The starting design was a 64-residue minibinder, modelled with two helices and their connecting loop lying against ADP-ribose pyrophosphatase from Eubacteriaceae. Every structure here, and every verdict on binding, came from computation rather than measurement.

Target sequence: MKFFEKTIASKEIYNGRILNLKVDEVELPDGGTSFRELVDHKQGVGILPVRSNRIIFVRQFRKAIEKVILEIPAGLVEVGEDPKEAAVRELQEEIGLKPLDLHFLGEMWPSPGFTNEVTTLFMASQFVIEPRKQDDDEFIEIVEMPIRTVRALYLKGKFSDAKTACVLGRFFSLM

Starting binder: MKIKFTLEELKKLDEALIDAAEVPFDALQNDISDEDFKEVQKMMKKLHKIQDKLWEMMDEKESE

This is the structural model for those sequences.
């Protein structure tokens, strides 16, 4: 095969709550060998909530980058859930709203160079108030902004979170 | 009071308000106190209300 890399050996380095780190020895297409540092990651969802000419974001600290950022509501798909169920639950937990609609806006790979993580993207535009309790270790604040302001900030490159930029790009292309 | 802006003047104001919106947006991406967060949110609400009104005025001009 021209591109395929056959796994010769695999060594698990760390098995965590949301990810597993391994190192694979691989055979390259030319018969040589190399190593691949790989993360098996739980799948996620991201939801663009639109209401009253506003987009709702969440504000939280992201330890991996040591920053507070604005992003769309998002979370992991849990055992026994499909992505739509996870999206409903995450919106209820993070912004206290139950969506009455979910519009699929595609999937994305956040970083396929080292992880198989997939994020399923949705947009929601109709809601009822029906909160769910957040996890005890989550500290999230809500920020709403007008769609036109968000679009202008997006075009200026002000959204660095991959799932947020991706879903905004797809949403603005459909307007 | 009937101040009439041209569409081009309204677009210029819109551009300025978008630029101004970057300030509170960037501030919210810092670890600020609860009190400062509330103040930034108040500022954003006022800004967004002005933007809403401006966009209504622009829509009226475009429908003439």
């Amino acid at each position: 095969m021209k591109f395929f890399e056959k796994t010769i050996a695999s060594k698990e380095i760390y098995n965590g709550r949301i990810l597993n780190l391994k190192v694979d020895e691989v055979e390259l297409p030319d018969g040589g060998t190399s190593f691949r540092e790989l993360v098996d990651h739980k799948q996620g969802v991201g939801i663009l909530p639109v209401r009253s000419n506003r987009i709702i974001f969440v504000r939280q600290f992201r330890k991996a980058i040591e920053k507070v950022i604005l992003e769309i509501p998002a979370g992991l798909v849990e055992v026994g859930e499909d992505p739509k169920e996870a999206a409903v639950r995450e919106l209820q937990e993070e912004i206290g709203l139950k969506p009455l609609d979910l519009h699929f806006l595609g999937e994305m790979w956040p970083s396929p160079g080292f992880t198989n993580e997939v994020t399923t993207l949705f947009m929601a535009s109709q809601f009822v108030i029906e909160p769910r309790k957040q996890d005890d270790d989550e500290f999230i604040e809500i920020v709403e902004m007008p769609i036109r302001t968000v679009r202008a900030l997006y075009l200026k490159g002000k959204f660095s979170d991959a799932k947020t930029a991706c879903v905004l790009g797809r949403f603005f292309s459909l307007m | 009071m009937k101040i009439k802006f041209t569409l081009e003047e309204l677009k210029k104001l819109d551009e300025a308000l978008i630029d101004a919106a970057e300030v509170p947006f960037d501030a919210l991406q810092n670890d600020i106190s609860d009190e400062d967060f509330k103040e930034v949110q108040k500022m954003m609400k006022k800004l967004h209300k002005i933007q809403d009104k401006l966009w209504e005025m622009m829509d009226e001009k475009e429908s003439e």

On the binder's first helix, F25 nestled among target L70, M145, L153, K158 and F159, while D19, E22 and D26 paired with the target's lysines K156 and K158. The second helix followed the target strand from E141 to P146, ending with binder W55 against target P146 and R148. This design was the initial running best.

Trial 1, D31A+W55Y, weakened predicted binding. Binder D31, in the loop, had only grazed target R59 and V68, while W55 had covered target P146 and R148. The variant could not be placed reliably, so neither change could be singled out.

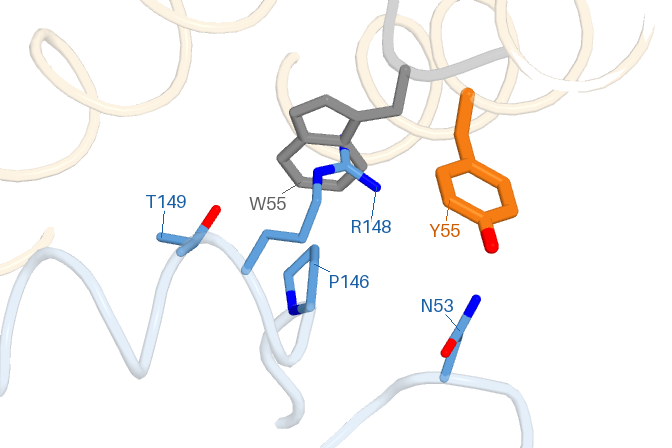
W55Y near target P146 and R148, with the old side chain gray, the new one orange and target residues blue. Each close-up shows one of several predicted models, with close polar atoms joined by dashes; some don't hold up in repeat predictions, and the text doesn't count them.

Trial 2, H48N+Q51L+W55Y, was also expected to give a weaker binder. N48 traded contact with target M145 for a hydrogen bond to the E144 backbone. L51 gave up the bond to target T149 and made a backbone bond to R148, and Y55 no longer reached target P146. Lost packing may have outweighed the new bonds.

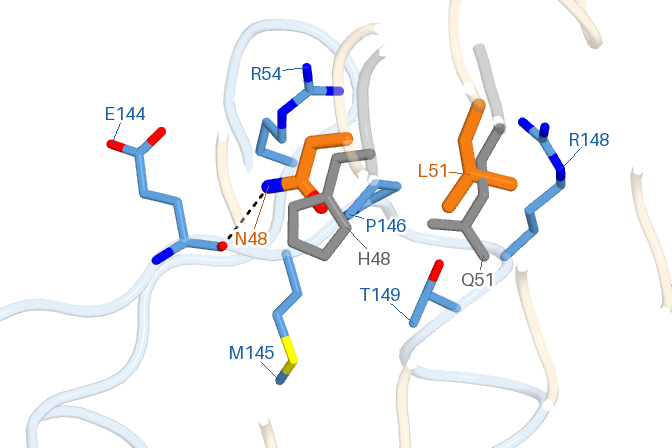
H48N+Q51L beside target E144, M145, P146 and T149.

In trial 3, H48N+W55Y, predicted binding was weaker again. Contact with target M145 at position 48 and P146 at position 55 disappeared, although Y55 bonded to target T149. With binder Q51 intact, the pair evidently did harm without the leucine.

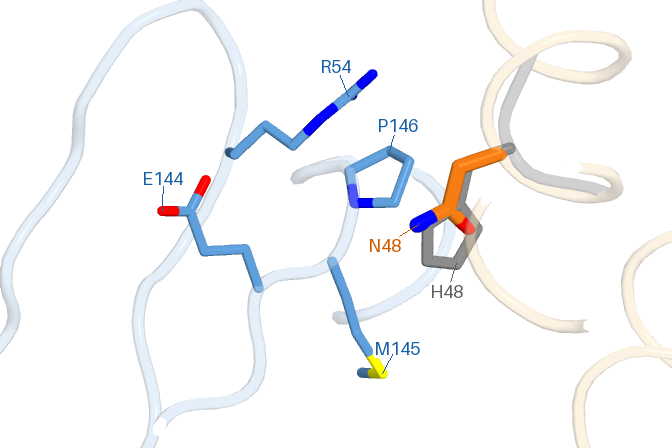
H48N near target M145 and P146.

Trial 4, I18D+L28Q, made predicted binding far weaker. I18 had rested on target T149 and A152, and L28 on target R59 and V143. No dependable pose emerged, but burying polar groups in place of these hydrophobic ones was probably costly.

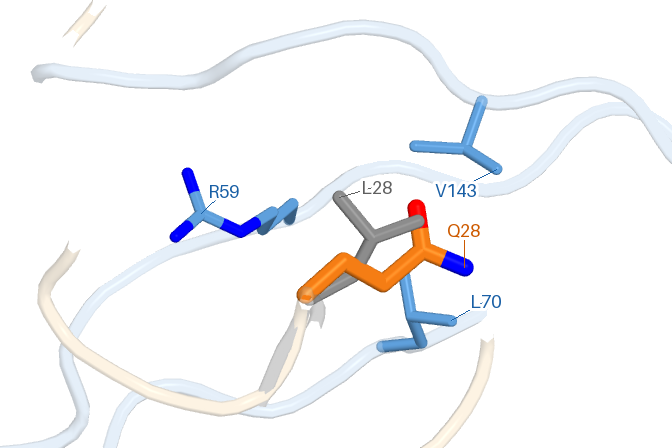
L28Q among target R59, L70 and V143.

Trial 5 was W55E alone, and it was expected to be a weaker binder. The glutamate formed a salt bridge with target R148 but left P146. Charge pairing apparently could not replace a broad ring lying over proline and arginine.

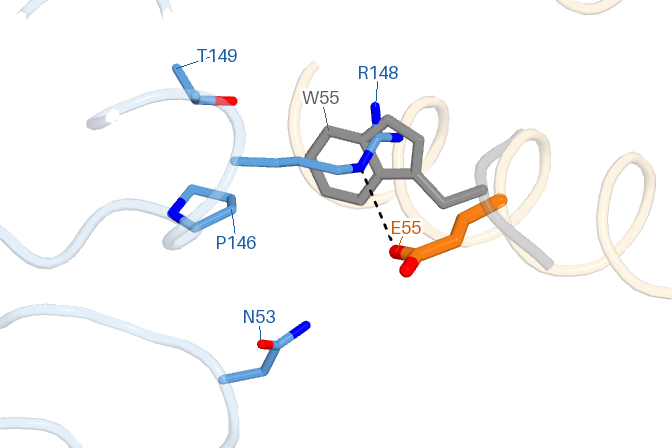
W55E beside target P146 and R148.

Trial 6, Q29E+Q41N+M58E, left predicted binding about the same. E29 bonded to the backbone of target L70, and E58 paired with target R148. Meanwhile position 41 lost its bond to target I142, and binder M44 came off target M145. Gains and losses may have cancelled.

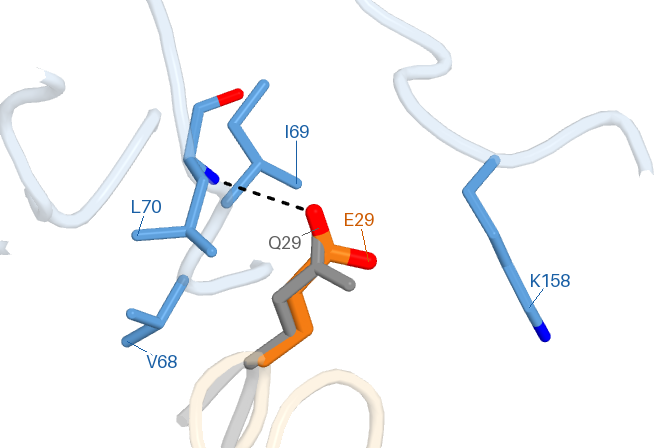
Q29E near target I69 and L70.

With Q29E by itself in trial 7, predicted binding was essentially unchanged. The glutamate stayed on target I69 and exchanged packing against L70 for a bond to its backbone, seemingly an even trade.

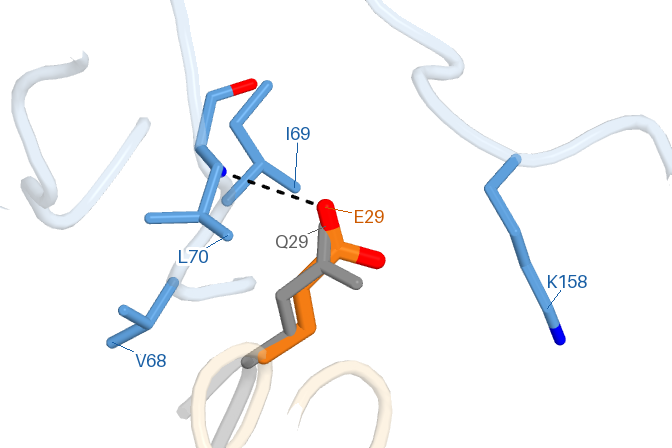
Q29E with target V68, I69, L70 and K158.

Trial 8, E22D+L28I+F37V, gave weaker predicted binding. D22 kept the salt bridge to target K156 but lost L153, and I28 shifted from target V143 to L70. V37 scarcely reached the surface of target R59, E141 and V143 that phenylalanine had covered. The shorter side chains plausibly left the interface underfilled.

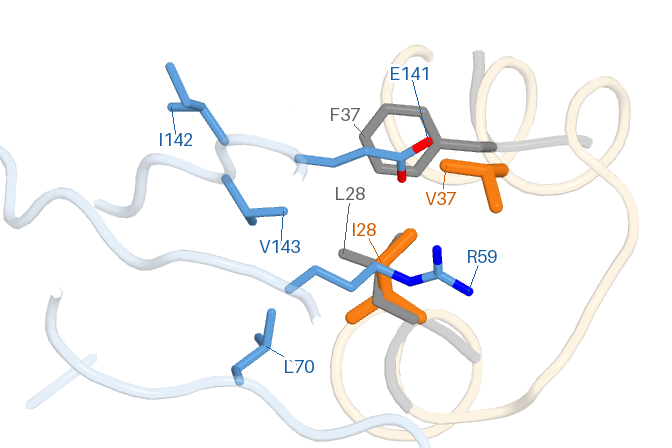
L28I+F37V near target R59, L70, E141 and V143.

Trial 9, D19N, made little difference to predicted binding. A salt bridge with target K156 became a hydrogen bond, suggesting that a neutral polar partner sufficed there.

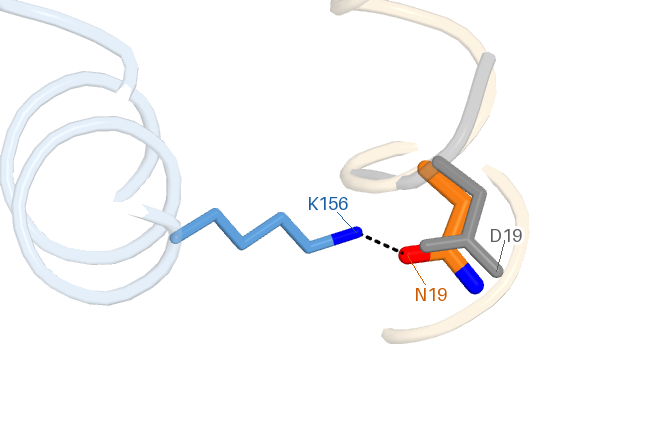
D19N beside target K156.

For trial 10, F25E+Q29L, the prediction was a weaker binder. F25 had filled the largely hydrophobic patch around target M145 and F159, and Q29 had lain on target I69 and L70. Putting a charge in that patch was a likely cause, though the changes came together and the new pose was uncertain.

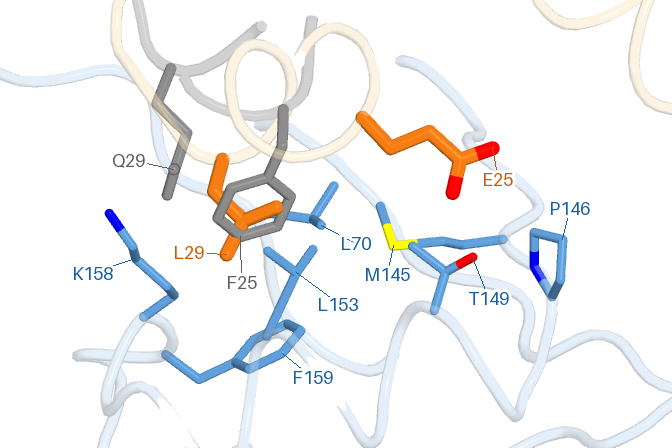
F25E+Q29L among target L70, M145, L153 and F159.

Trial 11, D52W, kept predicted binding roughly level. The salt bridge with target R54 gave way to packing on target N53 and P146, and binder Q41 lost its bond to target I142. The ring's added surface perhaps compensated.

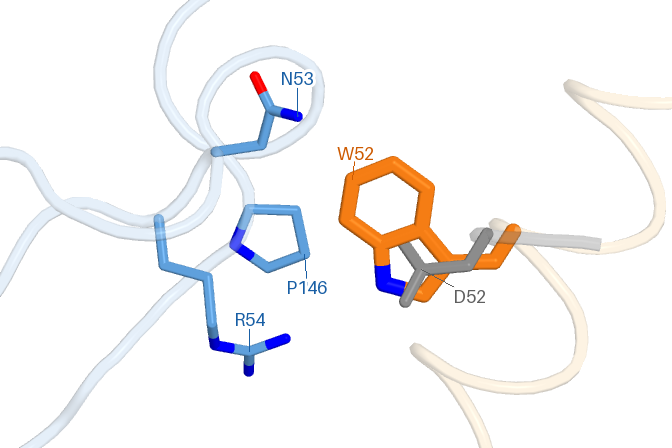
D52W near target N53, R54 and P146.

In trial 12, N30R, predicted binding hardly moved. Both residues bonded to target R59 through their own backbone, which may explain why the side chain mattered little.

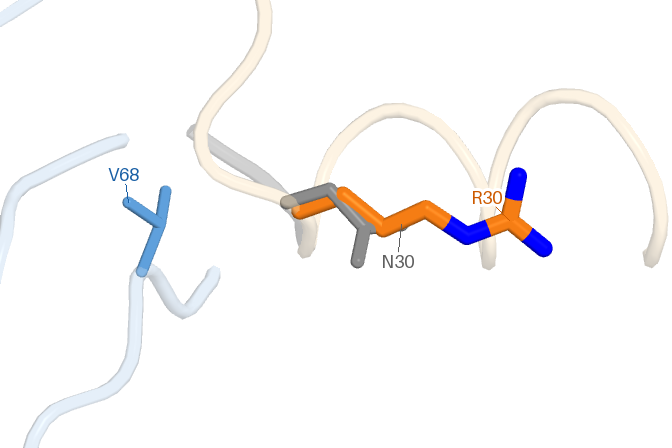
N30R near target V68.

Trial 13, A21P, was expected to bind more weakly. The alanine had only brushed target T149, and the variant had no trustworthy pose. Proline lacks the backbone hydrogen that a helix uses for bonding, so it may have distorted the first helix. The starting design was still the running best.

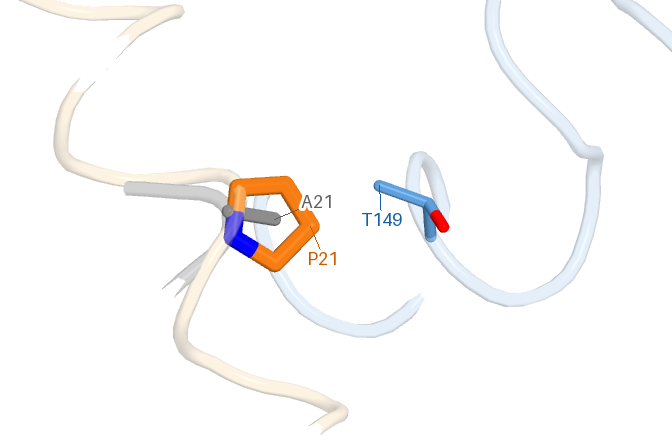
A21P beside target T149.

Trial 14, Q41N+M44N, strengthened predicted binding and became the running best. Q41 had bonded to the backbone of target I142, and M44 had leaned on target M145, yet both asparagines merely skimmed that strand. The contacts did not explain the gain.

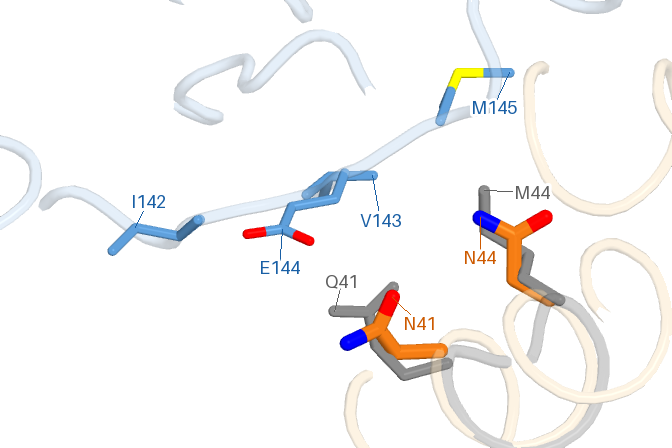
Q41N+M44N along target I142, V143, E144 and M145.

Trial 15 added H48N, and predicted binding was stronger still. N48 left target M145, kept P146 and bonded to the backbone of E144. Binder N44 now bonded to that backbone too, although L28 lost its packing on target R59. Short amides seemed to suit the strand's exposed backbone. H48N, previously tried only alongside W55Y and without the neighbouring asparagines, was carried forward.

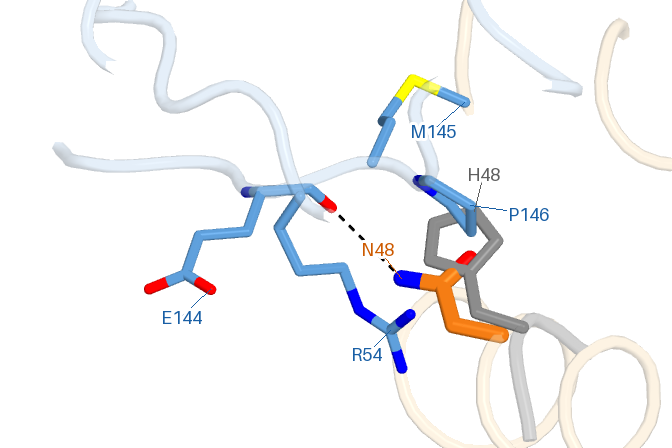
H48N with target R54, E144, M145 and P146.

Trial 16, Q29E+D31A+I32G, was expected to give a stronger binder and became the running best. E29 retained the glutamine's contacts with target I69 and L70, A31 came off target V68, and G32 made no lasting contact where isoleucine had made little. The backbones of E29 and A31 now bonded to target R59, while that of binder N30 let go. Smaller loop residues may have let the chain settle around the arginine, but no single change could take the credit.

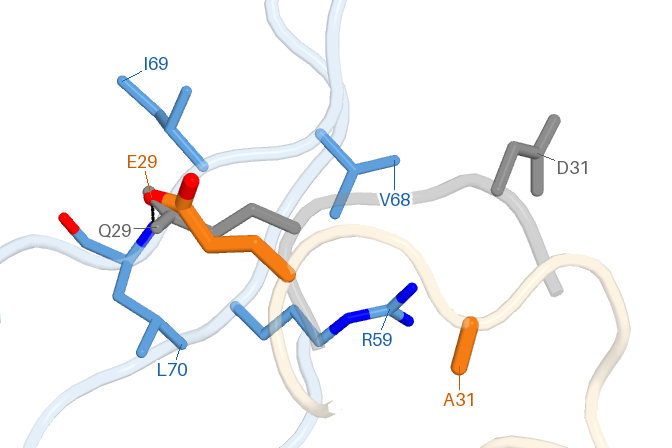
Q29E+D31A near target R59, V68, I69 and L70.

Trial 17 made W55Y alone on that design, and predicted binding weakened. Tyrosine held target R148 but lost P146, and new contacts from binder Q51 to target P146 and T149 did not make up the difference. This isolated the cost of the change, probably the loss of tryptophan's larger ring.

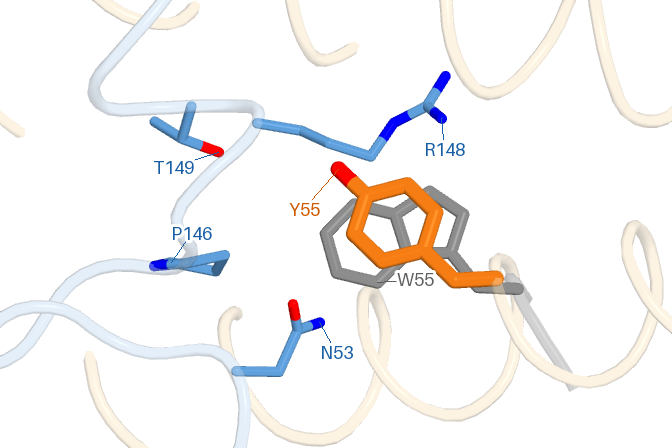
W55Y with target P146, R148 and T149.

Trial 18, N30Q+W55Y, was likewise predicted to be weaker than the running best. Position 30 stayed at the fringe of target R59, while Y55 again missed target P146, in keeping with the tyrosine's effect on its own.

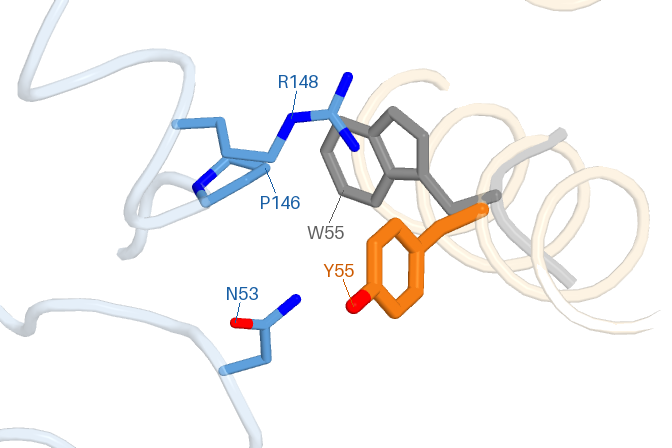
W55Y near target N53, P146 and R148.

The best design overall came from trial 16 and carried Q29E+D31A+I32G+Q41N+M44N+H48N. Its predicted binding was far stronger than that of the starting design, and its interface was modelled with confidence.

Final binder: MKIKFTLEELKKLDEALIDAAEVPFDALENAGSDEDFKEVNKMNKKLNKIQDKLWEMMDEKESE

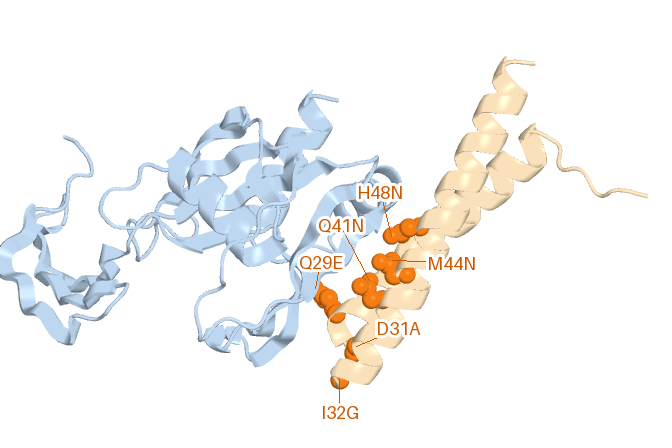
The whole final complex, with the target pale blue, the binder pale orange and side chains that differ from the start as orange spheres.

So what did this target want from a binder? On the first helix, the predictions favored hydrophobic side chains: F25 in the patch around target M145 and F159, flanked by I18 and L28. These positions, like F37 over target R59 and V143, were changed only in combinations, so their individual importance remained an inference. Around them, the binder's acidic D14, E22, D26 and D52 met the target's basic R148, K156, K158 and R54.

On the second helix, the predictions favored asparagines at 41, 44 and 48, which in the final model bonded to the backbone of target I142 and E144. They also favored tryptophan at 55, spanning target P146 and R148 as neither tyrosine nor glutamate did. Between the helices, the preferred combination was E29 with small residues at 31 and 32, presenting backbone to target R59. Binder positions 19, 30 and 52 each tolerated a substitution. What the predictions argued against was proline within the first helix, polar or charged replacements at its hydrophobic contacts, and shrinking the aromatic side chains that lay across the target.